Scientist: The target is the arsenic resistance operon repressor ArsR from Actinomycetes: MVREPLGEEAAAELARMFKALSDPVRLRLLSLIASYEGGEACVCDLTGPFDVSQPTISHHLKVLREAGLVGSERRGTWVYYWVLPAALAKLSALLQAGAVPAGAVPAGAGAVPAEAGA

The starting binder is an antibody Fv: VH: EVQLVQSGAEVKKPGESLKISCKGSGYTSPPISSGWVRQMPGKGLEWMGLIFLRDMKPEYSPSFQGQVTISADKSITTAYLQWSSLKASDTAMYYCARAEPSIDGAMKSWGQGTLVTVSS VL: DIVMTQTPLSSPVTLGQPASISCRSSQSLLYEEDINLLSWLQQRPGQPPRLLIYEASNRASGVPDRFSGSGAGTDFTLKISRVEAEDVGVYYCMQSLEDPRTFGGGTKVEIK

Backbone model:
């Protein structure tokens, strides 16, 4: 949770990202793309690890792209994909909102001070 | 607003070298490709090629392969078009154009043009 | 190379009246049964090209709604619903399906 409540626009953006990631194939695709040396992967290399057709993989990649999680560029006959760091940072910031930094005490909230790792 | 500013007009003799530039500014994210287009006097537009800025690899139209070099300086988002030996037939207006990463590669930003005159 | 053929070569138009420009490609520009990789550019006198339309029908940012693109496959049309003085110039279609990218020969729009 960020320090102030999410606005309507920010919540809609994050919800689209989470909806796109609510599929095991799309989670694995994102992880696979992120694992490539140089930070990008050709669509030609993304279909082999899965038990689904290439049109199905292409559809999943489109869903990730439209959600703002990956960038893409067509270079000749092949499309290349990369994970968008800013999108991942937004997701990470929200997911880390439940952690209280070591030594921090929210004023007037009645919260109990917590050590790192809570 | 994205702006592409090209280097100034050039007057050259056949056989001389030349490097012209295209500097981008105003981006909210880095540009991913930078292309070059030639327009001969009184003629239409001709695609010369582009460089994909993520991998710094140029691609050329076949009629320009080996005739020019397309390059870029990643750190300042400047792209270049070079000739090692100019010909009178290189007299033309040269435009840079840039696209965000996309499937369609649409050229959303255009420079003001660089007029190159090569007297025979 | 994909050949792009524009008609007409010149389109003199009365101010306030519509203009229509045709572009035909030598092969389909439809990519993966989804989008047509066709752009329209405007070049006003003495100025660089400007993107008007991408993916056959999407207006670029800042382009007035009097400009519209339509068509699919091999046949595409750019329409100006009411021509204004600032619309004078040369219009080009461009395909980006295959390298090298190619342009149509241009259509000159002028006020008569």
């Amino acid at each position: 949770m960020v320090r102030e409540p999410l606005g309507e626009e920010a919540a809609a953006e994050l919800a689209r990202m989470f909806k796109a990631l609510s599929d095991p194939v799309r989670l694995r695709l994102l992880s696979l793309i992120a694992s490539y040396e140089g930070g990008e992967a050709c669509v030609c290399d993304l279909t082999g690890p899965f038990d689904v057709s290439q049109p199905t993989i292409s559809h999943h990649l489109k869903v990730l792209r439209e959600a703002g999680l990956v960038g893409s560029e067509r270079r000749g006959t092949w499309v290349y994909y990369w994970v968008l760091p800013a999108a991942l940072a937004k997701l990470s910031a929200l997911l880390q909102a439940g952690a209280v930094p070591a030594g921090a005490v929210p004023a007037g909230a009645g919260a109990v001070p917590a050590e790192a790792g809570a | 607003e994205v702006q592409l500013v090209q280097s100034g007009a050039e007057v050259k003799k056949p056989g001389e070298s030349l490097k012209i530039s295209c500097k981008g500014s105003g981006y909210t994210s880095p540009p991913i490709s930078s292309g070059w287009v030639r327009q001969m006097p009184g003629k239409g537009l001709e695609w010369m090629g582009l460089i994909f800025l993520r991998d710094m690899k140029p691609e050329y139209s076949p009629s320009f392969q080996g005739q020019v070099t397309i390059s870029a300086d990643k750190s300042i988002t400047t792209a270049y078009l070079q000739w090692s030996s100019l010909k009178a037939s290189d007299t033309a207006m040269y435009y840079c154009a840039r696209a965000e990463p996309s499937i369609d590669g649409a050229m959303k930003s255009w420079g003001q043009g660089t007029l190159v005159t090569v007297s025979s | 190379d994909i050949v792009m053929t524009q008609t007409p070569l010149s389109s003199p138009v009365t101010l306030g009246q519509p203009a229509s420009i045709s572009c035909r490609s030598s092969q389909s520009l439809l990519y993966e049964e989804d989008i047509n990789l066709l752009s329209w550019l405007q070049q006003r006198p003495g100025q660089p090209p400007r993107l008007l339309i991408y993916e056959a029908s999407n207006r670029a940012s800042g382009v007035p709604d009097r400009f519209s693109g339509s068509g699919a496959g091999t046949d595409f049309t750019l329409k100006i619903s009411r021509v204004e003085a600032e619309d004078v110039g040369v219009y080009y279609c461009m395909q980006s399906l295959e390298d090298p990218r190619t342009f149509g020969g241009g259509t000159k729009v002028e006020i008569k």

Where does it sit?

Colleague: Against the target strands carrying E73, R74, R75, V79 and W82, flanked by loop residue E40 and a helix bearing K62 and R65. Binder residues are marked heavy or light and numbered sequentially along each chain. All structures and binding changes here are computed, not measured.

Scientist: Is binding better after heavy F52D, or not?

Colleague: No, it's predicted to be worse. In CDR-H2, heavy F52 rests against target E73 and R75, while the aspartate variant has no reliable placement. Losing the ring and putting an acid near target E73 may both hurt. The start remains our reference, the best design so far.

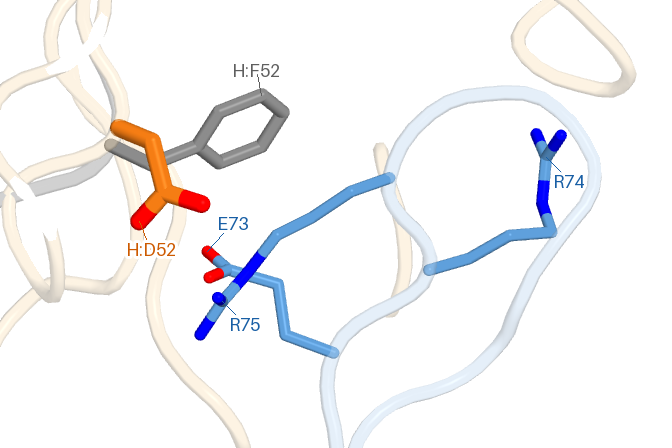
Heavy F52D is overlaid on the earlier pose, with the old side chain gray, the new one orange, and target E73, R74 and R75 blue. Only one of the repeated predictions is pictured each time, with dashes for its possible hydrogen bonds; the discussion ignores those that don't recur across predictions.

Scientist: Does heavy I32P impair binding?

Colleague: No, it improves predicted binding and becomes the reference. In CDR-H1, isoleucine touches target E73, whereas proline also reaches target W82. The binder shifts: heavy S33 and P101 gain hydrogen bonds to target E73 and S72 respectively, while heavy S102 and I103 lose their backbone bonds. The rigid ring may settle the loop against the strands.

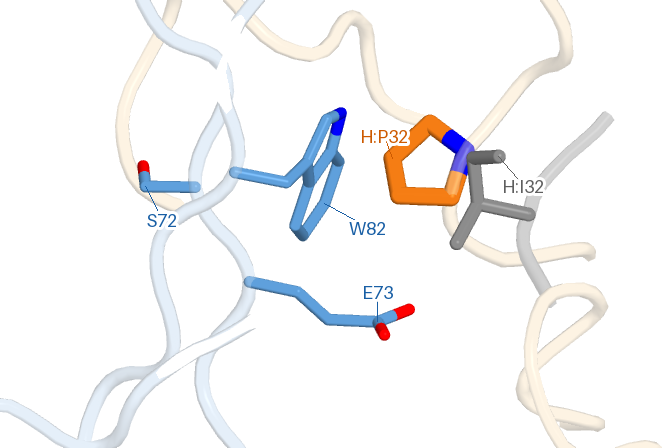
Heavy I32P is shown beside target S72, E73 and W82.

Scientist: Heavy S33R: good idea or bad idea?

Colleague: Bad idea; predicted binding drops sharply. This CDR-H1 serine's backbone bonds to target E73, and with arginine no dependable arrangement emerges. There may be too little room for a long side chain.

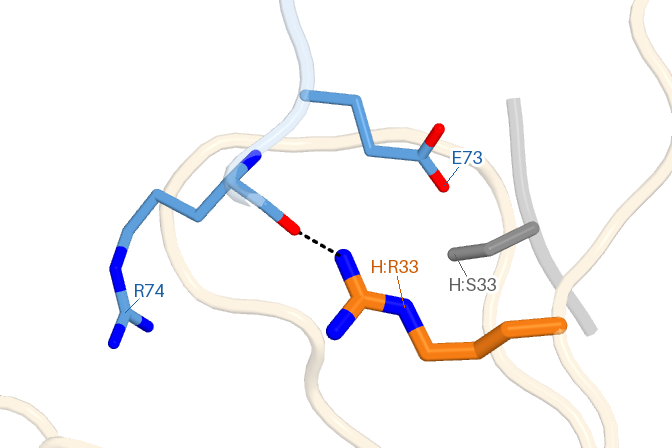
Heavy S33R appears with target E73 and R74.

Scientist: Would you keep heavy S102T+D104L or drop it?

Colleague: Keep it as the reference; modelled binding improves. In CDR-H3, heavy 102 goes from grazing target R65 to bonding with it through the backbone. Heavy 104 trades salt bridges to target R65 and R74 for packing against target E73 and V79. Light E32 and L97 gain hydrogen bonds, though heavy P101 loses packing. Nonpolar contact may suit this patch, but neither replacement can be credited alone.

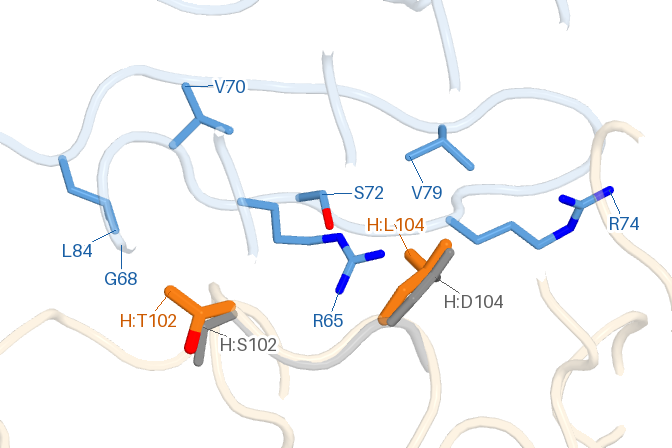
Heavy S102T+D104L is shown among target R65, S72, R74 and V79.

Scientist: How does heavy S33I+I103N alter the interaction?

Colleague: The predicted interaction is greatly diminished. Heavy S33 still hydrogen-bonds to target E73 in the reference, and isoleucine only rests against it. Heavy 103 loses its faint touch on target R65, and several light-chain contacts go. This again suggests heavy 33 prefers something small, although the paired replacement may contribute.

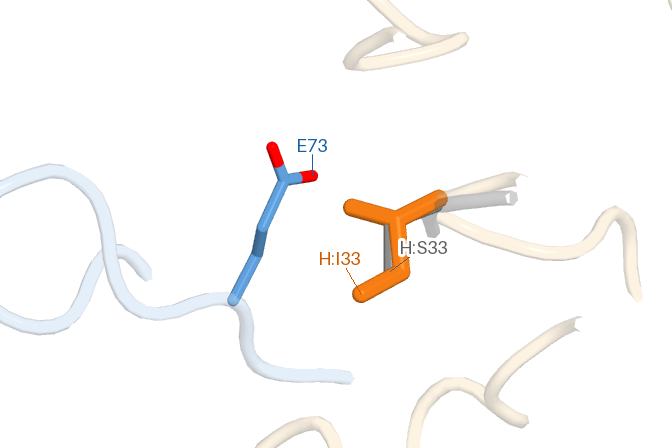
Heavy S33I is drawn beside target E73.

Scientist: I'm worried heavy L104R + light D34T might wreck binding. Should I be?

Colleague: Yes, binding is predicted to worsen greatly. In the reference, heavy L104 meets target E73 and V79, while light D34 in CDR-L1 bonds to target H59 and pairs with target K62. The variant can't be placed with confidence. Adding a positive charge and removing a negative one probably suits this basic surface poorly.

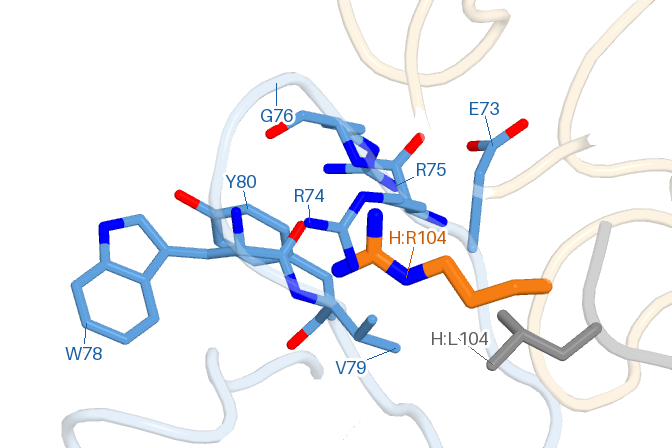
Heavy L104R is overlaid on the earlier pose near target E73, R74, R75 and V79.

Scientist: Is binding better after heavy I103F+L104Y?

Colleague: No, it's predicted to be far worse. Heavy I103 brushes target R65 and heavy L104 lies against the strands, but the variant gives no trustworthy contacts to compare. Two neighbouring aromatic rings may crowd CDR-H3.

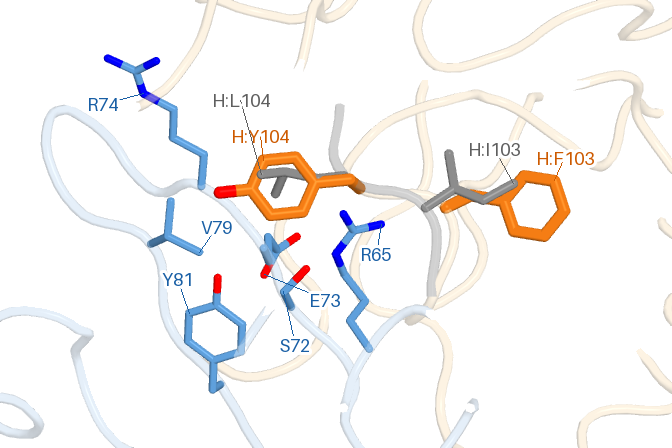
Heavy I103F+L104Y appears with target R65, E73, V79 and Y81.

Scientist: Does heavy D55T impair binding?

Colleague: No, computed binding improves, so this step sets the reference. At this CDR-H2 position, both aspartate and threonine only skim target R75, so the contacts don't explain the gain.

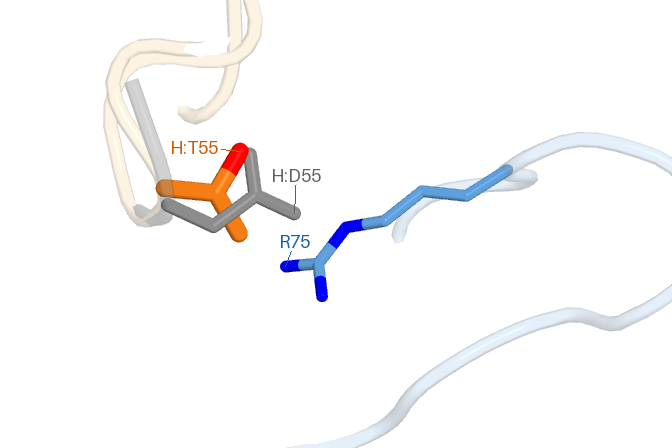
Heavy D55T is shown next to target R75.

Scientist: Light E33R: good idea or bad?

Colleague: Neither, really. Predicted binding holds about steady, and the reference stays. This CDR-L1 residue exchanges contact with target P55 for packing and a hydrogen bond with target H59, while light D34 gains a backbone bond to target K62. The gains and losses may cancel.

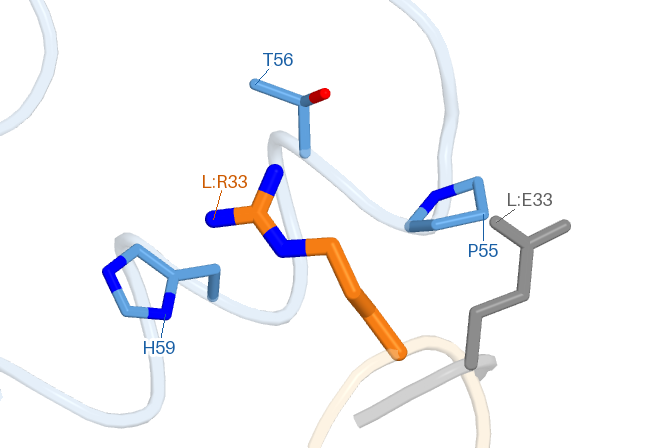
Light E33R is drawn with target P55, T56 and H59.

Scientist: Would you keep heavy T102S + light E33L?

Colleague: Drop it; predicted binding suffers. Serine keeps the backbone bond to target R65, and leucine still touches target P55. Nearby, though, light E32 loses contact with target Q54, and light D34 its bond to target H59. The cost may be indirect, and could come from either replacement.

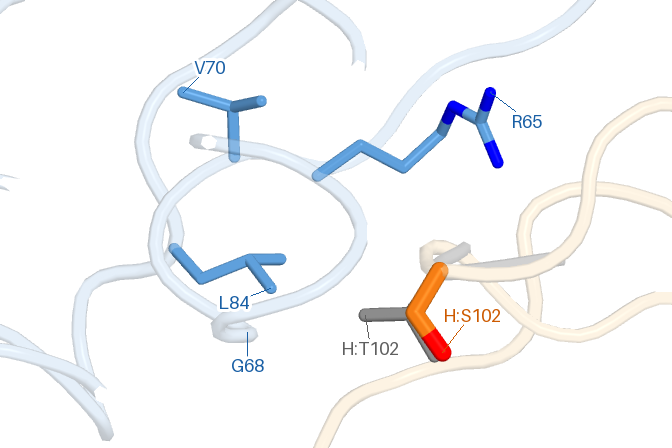
Heavy T102S appears among target R65, G68, V70 and L84.

Scientist: Tell me how heavy R54K alters the interaction.

Colleague: The modelled interaction is diminished. In CDR-H2, heavy R54 forms a salt bridge with target E40 and leans on target W82. Lysine touches both but loses the bridge, suggesting that arginine's reach and broad charged tip matter beyond charge alone.

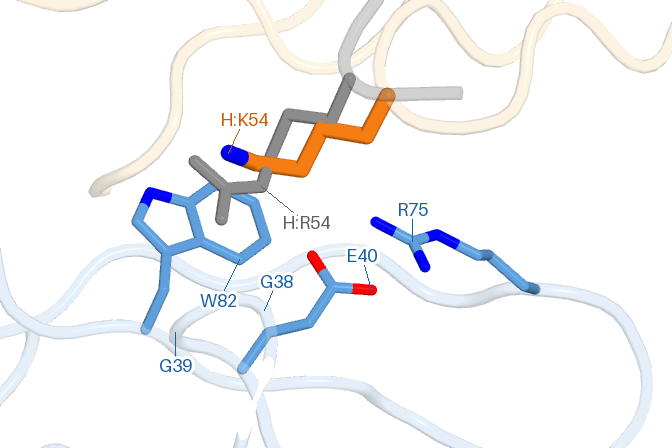
Heavy R54K is shown with target E40, R75 and W82.

Scientist: Should I worry about heavy T55V + light Y31D?

Colleague: No, it's expected to enhance binding, and it becomes the reference. Valine packs against target R75, which threonine only skims. Light 31 gives up target V79 and just grazes target R74, while light E32 gains a salt bridge to that arginine. Heavy R54 adds a bond to the target G38 backbone, and heavy L104 moves from the strands to target R65. Closer packing and a more acidic CDR-L1 may both help, but their shares can't be separated.

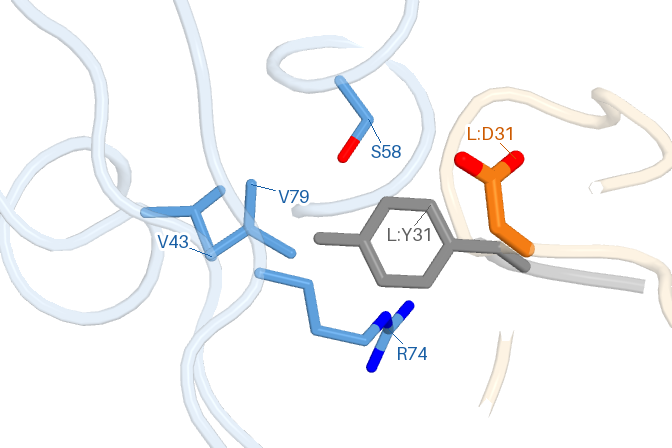
Light Y31D is drawn near target V43, S58, R74 and V79.

Scientist: Is binding better after heavy F52Y, or not?

Colleague: Not better; it's essentially unchanged in the prediction, so phenylalanine stays. Both rings lie against target E73 and R75, and tyrosine adds a hydrogen bond to the target R74 backbone. Given the aspartate result, the ring seems to be what counts.

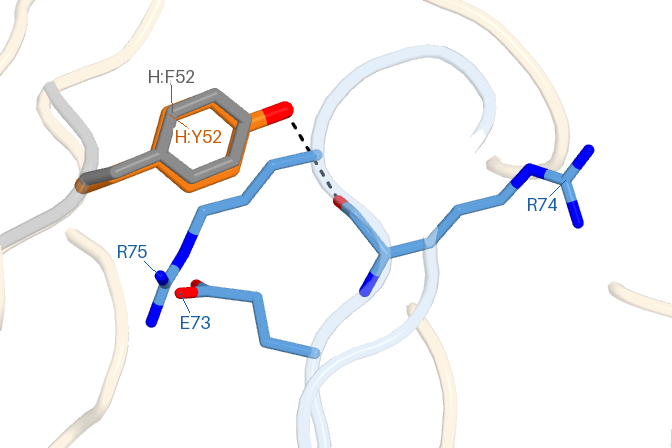
Heavy F52Y appears beside target E73, R74 and R75.

Scientist: Does heavy R54I + light E32Y impair binding?

Colleague: Yes, predicted binding is severely impaired. Isoleucine keeps contact with target W82 but loses the links to target E40 and G38. Tyrosine meets target V43 and S58 instead of pairing with target R74. Packing apparently can't make up for the lost salt bridges, though either replacement could dominate.

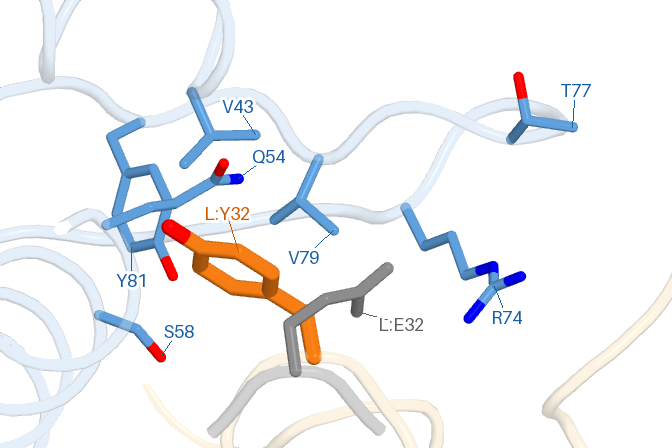
Light E32Y is shown among target V43, Q54, S58 and R74.

Scientist: And heavy P101R + light L37T: good idea or bad?

Colleague: Bad idea; computed binding falls steeply. Heavy P101 in CDR-H3 bonds backbone to backbone with target S72 and nestles against target W82 and L84, while light L37 has no consistent target contact. The variant's placement is uncertain. Losing proline's fit is a plausible cause, but the leucine may support the binder's own structure.

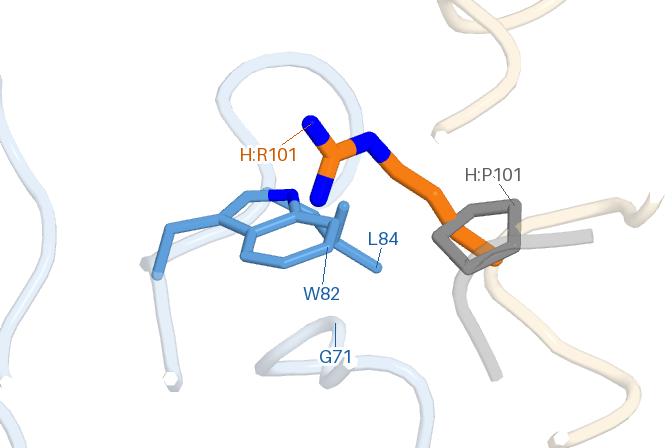
Heavy P101R is overlaid on the earlier pose beside target G71, W82 and L84.

Scientist: Which design ranks highest overall?

Colleague: The one with heavy I32P+D55V+S102T+D104L and light Y31D, predicted to bind far better than the start, with a confidently modelled interface: VH: EVQLVQSGAEVKKPGESLKISCKGSGYTSPPPSSGWVRQMPGKGLEWMGLIFLRVMKPEYSPSFQGQVTISADKSITTAYLQWSSLKASDTAMYYCARAEPTILGAMKSWGQGTLVTVSS VL: DIVMTQTPLSSPVTLGQPASISCRSSQSLLDEEDINLLSWLQQRPGQPPRLLIYEASNRASGVPDRFSGSGAGTDFTLKISRVEAEDVGVYYCMQSLEDPRTFGGGTKVEIK

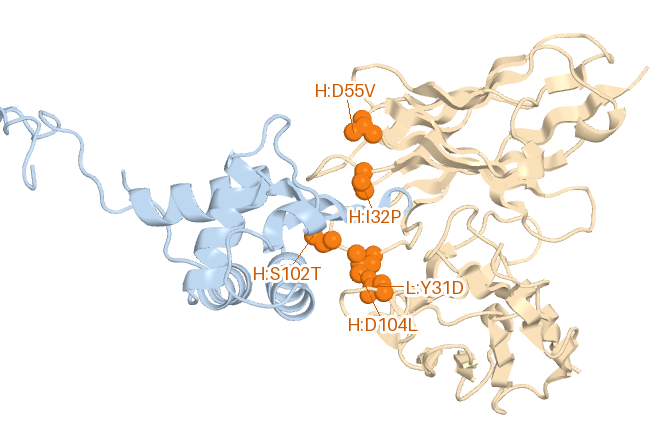
The whole final complex shows the target in pale blue and the binder in pale orange, with side chains that differ from the start as orange spheres.

Scientist: So what does this target want from a binder?

Colleague: The predictions favor compact packing around target W82 from prolines at heavy 32 and 101, an aromatic ring at heavy 52 against target E73 and R75, and arginine at heavy 54 to reach target E40. On evidence from paired replacements, they also favor valine at heavy 55 beside target R75, and threonine at heavy 102 with leucine at heavy 104 beside target R65. Light-chain acids complement the basic surface: light E32 pairs with target R74, and light E33 and E55 with target R65, although light 33 tolerates arginine in an earlier reference.

The predictions argue against aspartate at heavy 52, larger residues at heavy 33, and even lysine at heavy 54. With less certainty about the individual culprit, they also disfavor arginine at heavy 101 or 104, and aromatic rings at both heavy 103 and 104.